Editing a nanobody against Alba

The starting design is a 116-residue nanobody that sits against a mostly helical surface of Alba, a DNA/RNA-binding protein from Thermoprotei. All structures and binding changes here are computed, not measured.

Alba sequence: MSMEESRITIGNKPILDYIVSIAILFNQGVKRIVIRGKGDNISKAVAVYNAIKERMGDAVKLSDVRIGSENRKGKLTSFIEIVIERIM

Starting nanobody: EVQLVESGGGLVQAGGSLRLFCAASGFTLSDYHVAWLRQAPGKRREWVALISADGSTYYADSVKDRFTISRDNAKNTVSLQMNSLKPEDTAIYFCARISSSLDVLWGQGTQVTVSS

Backbone model:
Amino acid sequence: MSMEESRITIGNKPILDYIVSIAILFNQGVKRIVIRGKGDNISKAVAVYNAIKERMGDAVKLSDVRIGSENRKGKLTSFIEIVIERIM
Amino acid sequence: EVQLVESGGGLVQAGGSLRLFCAASGFTLSDYHVAWLRQAPGKRREWVALISADGSTYYADSVKDRFTISRDNAKNTVSLQMNSLKPEDTAIYFCARISSSLDVLWGQGTQVTVSS
Repeated sequence: MSMEESRITIGNKPILDYIVSIAILFNQGVKRIVIRGKGDNISKAVAVYNAIKERMGDAVKLSDVRIGSENRKGKLTSFIEIVIERIM
Repeated sequence: EVQLVESGGGLVQAGGSLRLFCAASGFTLSDYHVAWLRQAPGKRREWVALISADGSTYYADSVKDRFTISRDNAKNTVSLQMNSLKPEDTAIYFCARISSSLDVLWGQGTQVTVSS
């Protein structure tokens, strides 16, 4: 498994589950995490990022935000990808 | 010294039960989020249960309704009751303390082996 980047796809679990998962990944040496949210989960992906930034402060950097749509069986679904990096 | 020490692991038959304990020294465990994670051979460490500082509990889908996390503030411990164990639950189980700034402190782990 790559230690450079890992992806967290936001679903129906509580925000704390994603925050703890991200903390553990960074602790295990993952350098970059992509927080991905689709459709109704876009706002939740932003909330997960905000919670991470609030808790980690300058130990984490927002390095990219990607937005767009993907076609799934003829249906367009909006997405966000929030890319964060461990600084320390 | 600040540390976590896991205990209670061992060999158990499928369908059986085990109770794991995580004891904290050098700090008050109830001030933190505490998670149990497990690492099976050849796999990443995955979280299985979480008790937040406020006492709320959360479980991975794979263990929901079979595992129960609880905290004993008087003994400064967190425990994981594991029922209806399956061979796929075989792993090293780790206790982790997660601070409000998301710093992680690990225990050394305890082996759980579930035989068929």

Numbering runs sequentially along each chain, with no antibody scheme. In the nanobody's CDR3, Leu102 nestles among Alba's Ile19, Ala23, Arg55 and Met56, Ile98 rests on Alba's Val20, and Val104 meets Alba's Ala23 and Asn27. His33 in CDR1 and Leu50 and Tyr58 in CDR2 gather around Alba's Leu16. From the framework, Trp47 lies against Alba's Asp17, while Leu37 and Trp106 cover Alba's Ile24.

All edits are to the nanobody. Each variant is made from and compared with the template, the best design so far, and its edits carry forward only if it does better.

With His33Arg, Ile98Trp and Leu102Ile, predicted binding is much weaker. The original side chains touch Alba's Leu16, Val20 and the patch around Ile19, respectively. The variant has no reliable pose, so crowding by the bulky tryptophan is only a guess.

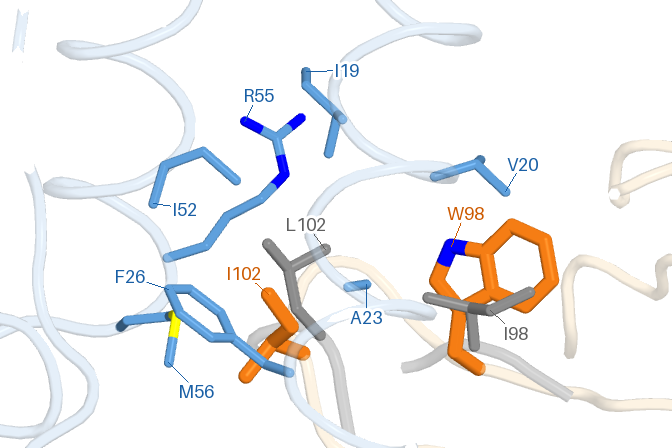
Leu102Ile and Ile98Trp near Alba's Ile19, Val20 and Met56, with old side chains gray, new ones orange and target residues blue. These views use one predicted model apiece and draw its polar contacts as dashes; only those that persist from model to model count as bonds in the text.

Ile98Ser with Leu102Val makes the modelled interface deteriorate sharply. No dependable placement emerges. Both side chains shrink and one turns polar, which probably removes hydrophobic cover from Alba's Ile19, Val20 and Ala23.

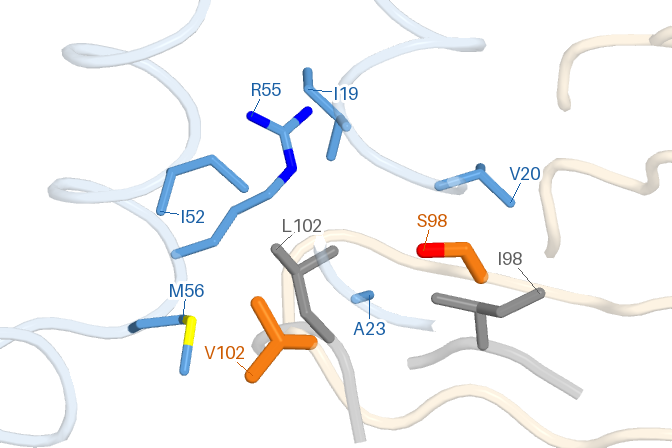
Leu102Val and Ile98Ser beside Alba's Ile19, Val20 and Ala23.

Ser52Met and Ser100Thr give weaker predicted binding. Ser52 in CDR2 only grazes Alba's Leu16, as Ser100 in CDR3 does Alba's Arg55. The new pose is uncertain, and such light contacts do not explain the loss.

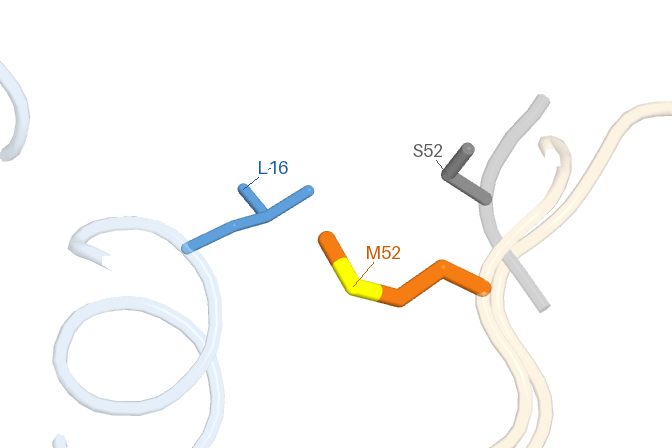
Ser52Met beside Alba's Leu16.

After His33Asp, Tyr58Arg and Ser99Asp, predicted binding is essentially unchanged, so the template stays. Arg58 keeps the tyrosine's contact with Alba's Pro14 and trades Alba's Leu16 for a salt bridge to its Asp17. Asp99 and Ser100 gain backbone hydrogen bonds with Alba's Arg55, Asp103 pairs with Alba's Arg86, and Trp47 reaches Alba's Val20. However, Asp33 also lets go of Alba's Leu16, and uncovering that leucine may offset the gains.

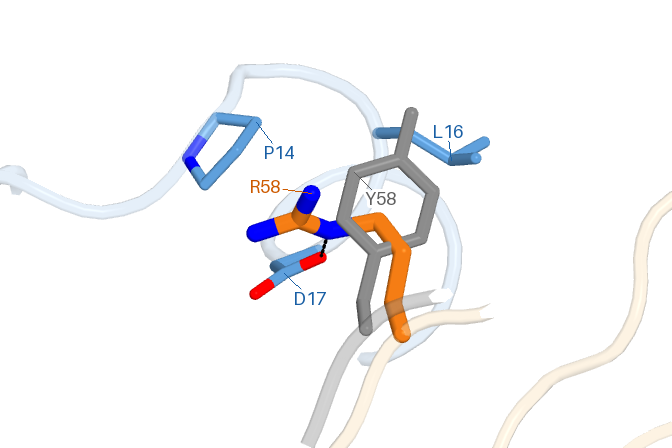
Tyr58Arg with Alba's Pro14, Leu16 and Asp17.

Combining Tyr58Thr, Leu102Phe and Val104Leu weakens predicted binding greatly. Threonine may be too short to cover Alba's Pro14 and Leu16 as tyrosine does, while both CDR3 edits add bulk near Alba's Ala23. Without a trustworthy pose, neither idea can be checked.

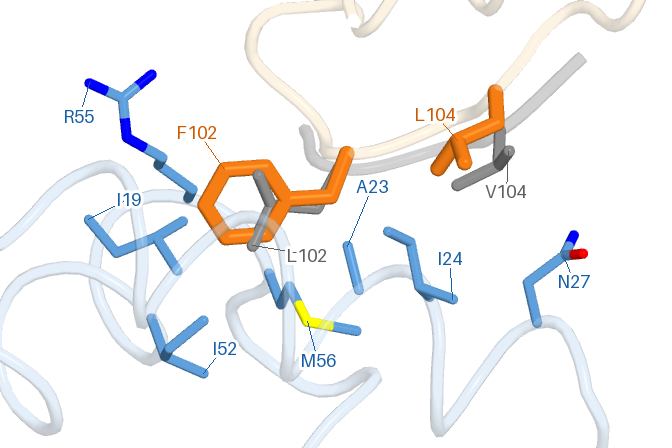
Leu102Phe and Val104Leu near Alba's Ile19, Ala23 and Asn27.

With Leu50Ile, Ile98Pro and Ser101Arg, the modelled interface deteriorates severely, and the nanobody's placement is unclear. Leu50 and Ile98 both lean on Alba's Val20 in the template. Altered branching at one and a backbone-restricting proline at the other could disturb that shared contact.

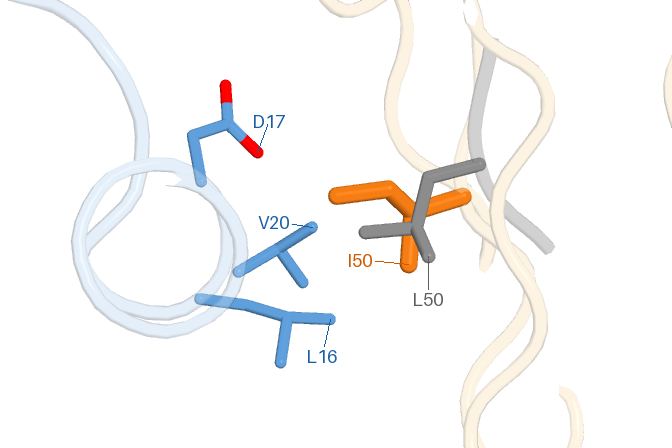
Leu50Ile near Alba's Leu16, Asp17 and Val20.

Ser56Ile and Tyr58Arg, both in CDR2, make predicted binding stronger, and this variant becomes the template. Position 56 has no lasting contact before or after. Arg58 leaves Alba's Leu16 but lies along its Pro14 and forms a salt bridge with its Asp17. Arginine's long stem and positive tip suit a proline near an acid, making it the likelier contributor, though the edits are not tested separately.

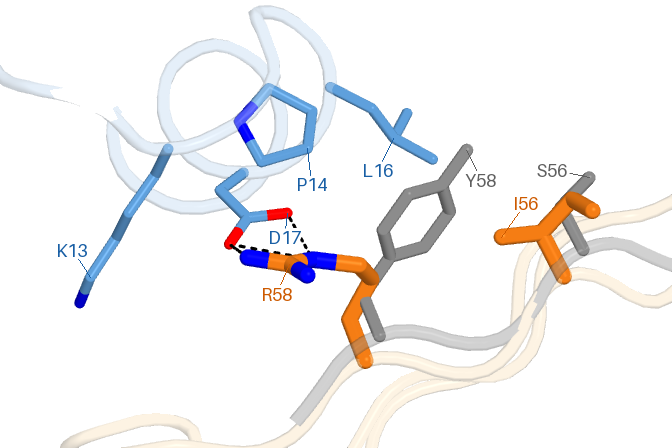
Tyr58Arg and Ser56Ile with Alba's Lys13, Pro14, Leu16 and Asp17.

Predicted binding is weaker with Leu102Phe and Val104Ile. The ring keeps leucine's partners and also reaches Alba's Ile52, but Ile104 loses Alba's Ala23 and Ile98 comes off Alba's Val20. The extra bulk seems to gain one contact at its neighbours' expense.

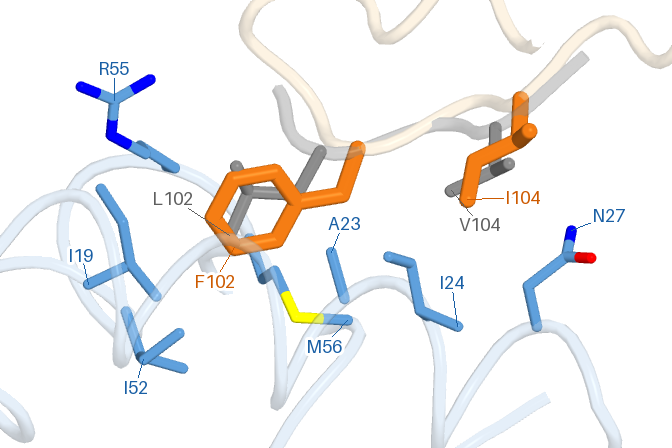
Leu102Phe and Val104Ile near Alba's Ala23, Ile24 and Ile52.

His33Tyr, Arg58Gly and Ile98Tyr cause the modelled interface to deteriorate badly. No convincing pose remains. Glycine cannot keep the salt bridge to Alba's Asp17, and the tyrosines may be too large for the sites over Alba's Leu16 and Val20.

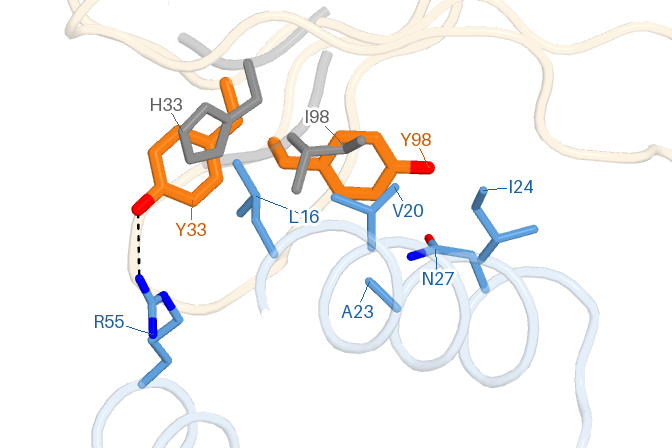
Ile98Tyr and His33Tyr near Alba's Leu16, Val20 and Arg55.

Pairing Ser100Ala with Leu102Phe leaves predicted binding far weaker. Position 100 still just brushes Alba's Arg55. Phe102 again reaches Alba's Ile52, and Val104, though unedited, loses Alba's Ala23. This suggests the ring shifts the loop, although losing the serine hydroxyl may matter too.

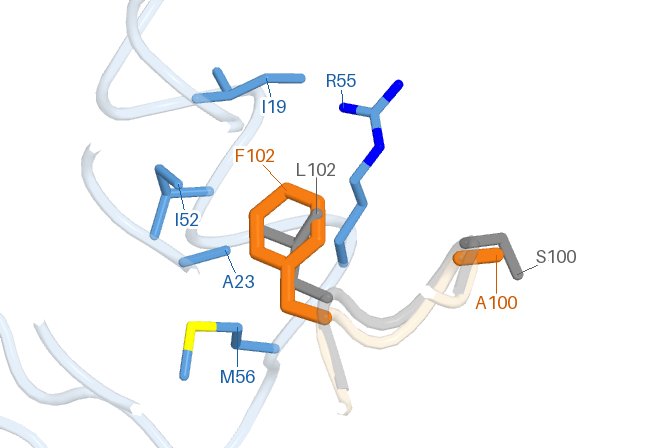
Leu102Phe and Ser100Ala beside Alba's Ala23, Ile52 and Arg55.

For Arg58Trp, Ser100Gln and Leu102Asn, predicted binding is much weaker. The variant cannot be placed reliably. Plausible costs are the missing charge opposite Alba's Asp17 and a polar amide where leucine meets Alba's nonpolar Ile19 and Met56.

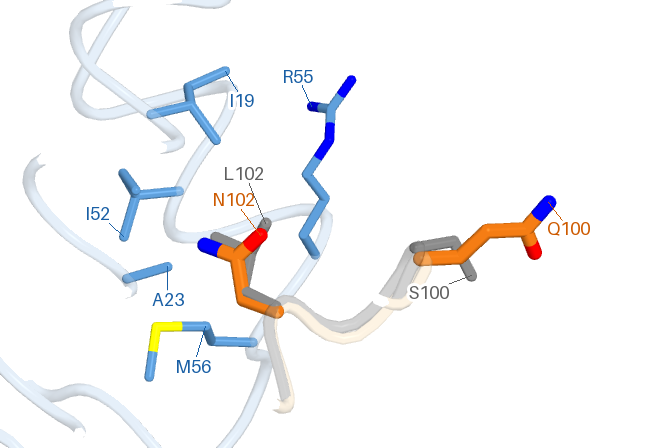
Leu102Asn and Ser100Gln laid onto the template's pose, near Alba's Ile19, Arg55 and Met56.

With His33Asp, Ser101Gly and Asp103Asn, the modelled interface improves, and all three edits join the template. Asn103 hydrogen-bonds to Alba's Arg86, where the aspartate had no stable partner. Ser100 gains a backbone hydrogen bond with Alba's Arg55, and Trp47 spreads onto Alba's Val20 and Ile24. In exchange, Asp33 only skims Alba's Leu16, and Trp106 loses its hydrogen bond to Alba's Asn27. Gly101 touches Alba as lightly as serine did, so any benefit from it may lie in backbone flexibility.

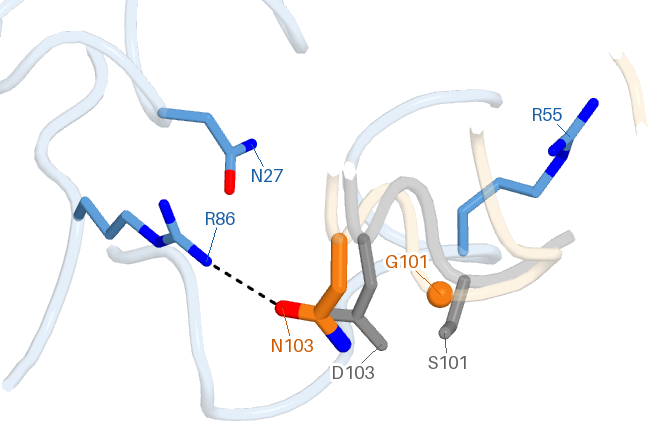
Ser101Gly and Asp103Asn with Alba's Asn27, Arg55 and Arg86.

Asp33Ser, Arg58Leu and Ser100Gly weaken predicted binding sharply. Leu58 recovers contact with Alba's Leu16 but forfeits the salt bridge, Gly100 loses the backbone bond with Alba's Arg55, and Ser33 has no regular partner. Trp47, Val104 and Trp106 also shed contacts, suggesting that the whole interface loosens.

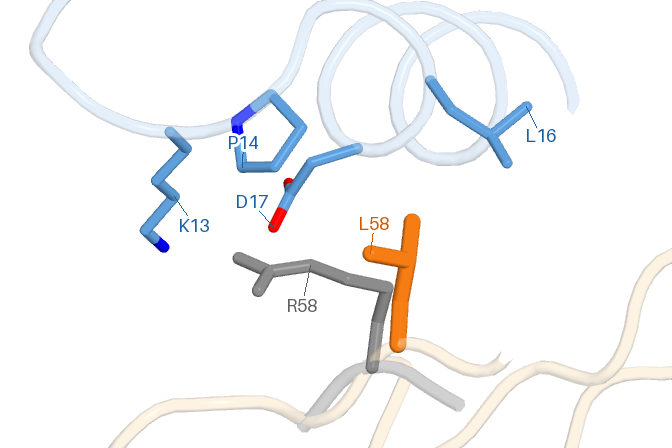
Arg58Leu beside Alba's Pro14, Leu16 and Asp17.

Under Ser100Phe and Leu102Arg, the modelled interface deteriorates heavily, with no clear pose. Both original residues contact Alba's Arg55. An arginine at 102 would bring a like charge beside it, in an otherwise greasy patch, which is probably costly.

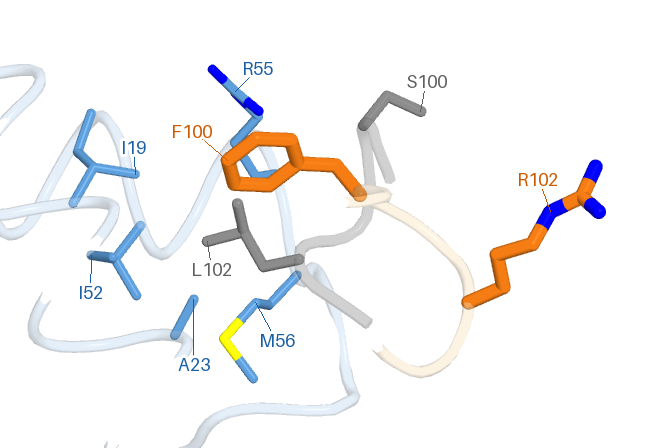
Leu102Arg and Ser100Phe overlaid on the template's pose, near Alba's Ile19, Arg55 and Met56.

Arg58Leu, Gly101Ser and Leu102Ser yield far weaker predicted binding. The new contacts are uncertain, but leucine cannot form a salt bridge with Alba's Asp17, and a small polar serine at 102 would cover little of Alba's Ile19 and Met56.

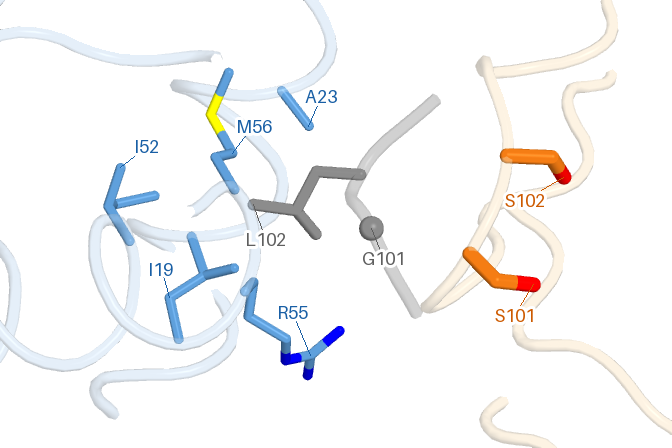
Leu102Ser and Gly101Ser placed on the template's pose, near Alba's Ile19, Ala23 and Met56.

Predicted binding is much weaker with Arg58Tyr and Leu102Ala, and the pose is unresolved. Tyrosine gives up the salt bridge yet is compatible with the starting pose, so suspicion falls more on alanine, whose methyl group is unlikely to span Alba's Ile19, Ala23 and Met56.

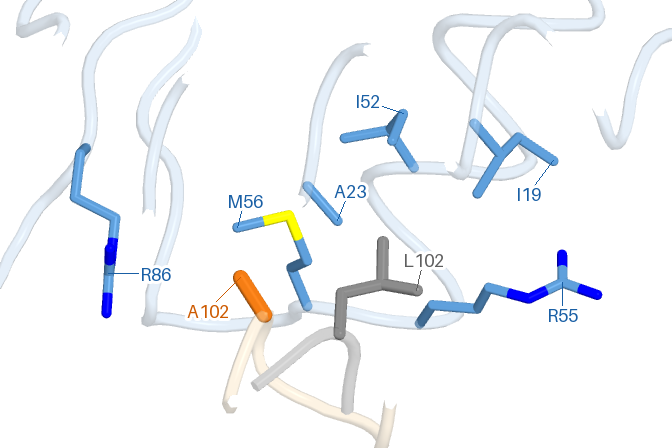
Leu102Ala near Alba's Ile19, Ala23 and Met56.

Ala53Lys, Thr57Leu and Ser99Asp improve the modelled interface and pass into the template. Neither CDR2 position holds a contact before or after. In CDR3, Asp99 turns a glancing touch on Alba's Arg55 into a backbone hydrogen bond. Its negative charge may also suit that arginine, though no salt bridge appears and the three edits' shares are unknown.

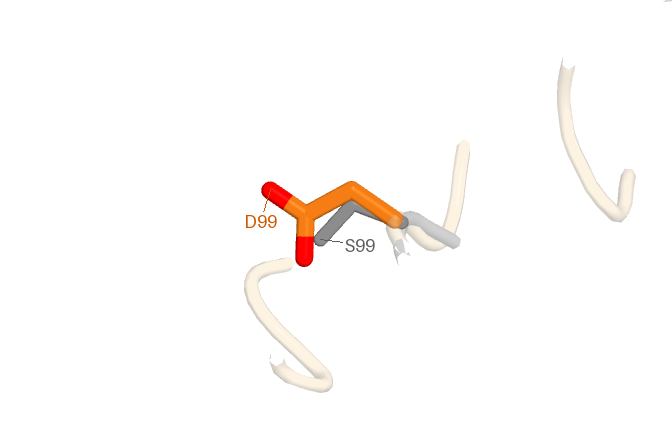
Ser99Asp, with no Alba residue close enough to be drawn.

Ile98Val plus Leu102Met makes predicted binding far weaker. Methionine adds Alba's Ile22 and Ile52 to leucine's partners, and Trp106 gains Alba's Ile24. But the shorter Val98 loses Alba's Val20, and Asp99 and Ser100 both lose their backbone bonds with Alba's Arg55. As with phenylalanine, a longer reach may unseat the rest of the loop.

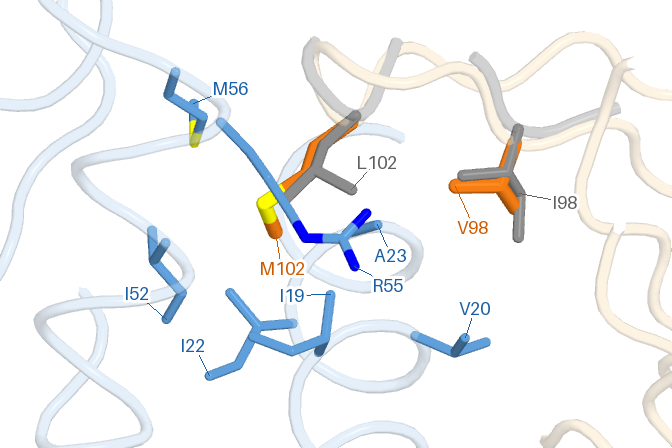
Leu102Met and Ile98Val near Alba's Val20, Ile22, Ile52 and Arg55.

The best design overall carries His33Asp, Ala53Lys, Ser56Ile, Thr57Leu, Tyr58Arg, Ser99Asp, Ser101Gly and Asp103Asn. Its predicted binding is far stronger than the starting design's, and its interface is modelled with confidence.

Final nanobody: EVQLVESGGGLVQAGGSLRLFCAASGFTLSDYDVAWLRQAPGKRREWVALISKDGILRYADSVKDRFTISRDNAKNTVSLQMNSLKPEDTAIYFCARIDSGLNVLWGQGTQVTVSS

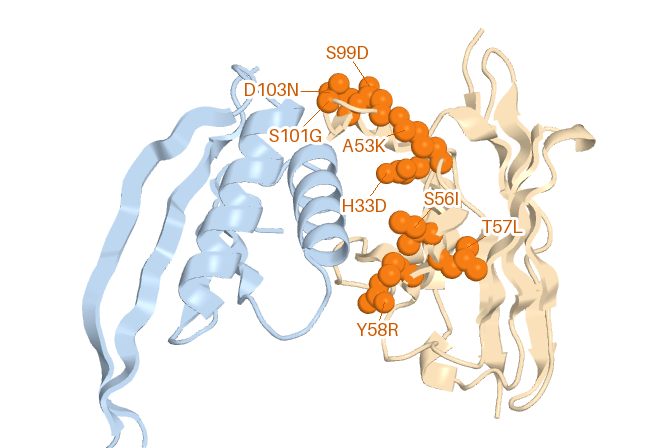
The final complex, with Alba pale blue, the nanobody pale orange and side chains that differ from the start as orange spheres.

The predictions favor a binder with medium-sized aliphatic side chains against Alba's helices: Leu102 among Alba's Ile19, Ala23, Arg55 and Met56, Ile98 and Leu50 on Alba's Val20, and Val104 on Alba's Ala23. Framework residues Leu37, Trp47 and Trp106 extend that cover. Around it they favor polar partners, namely Arg58 for Alba's Asp17, Asn103 for Alba's Arg86, and a CDR3 shaped to make backbone hydrogen bonds with Alba's Arg55 and Asn27.

They disfavor giving up the arginine at 58 or changing the size, shape or polarity of Ile98 and Leu102. Every variant that does so fares worse, although each also carries other edits. Above all, the predictions favor keeping the loop's existing fit over reaching for extra contacts with a larger side chain.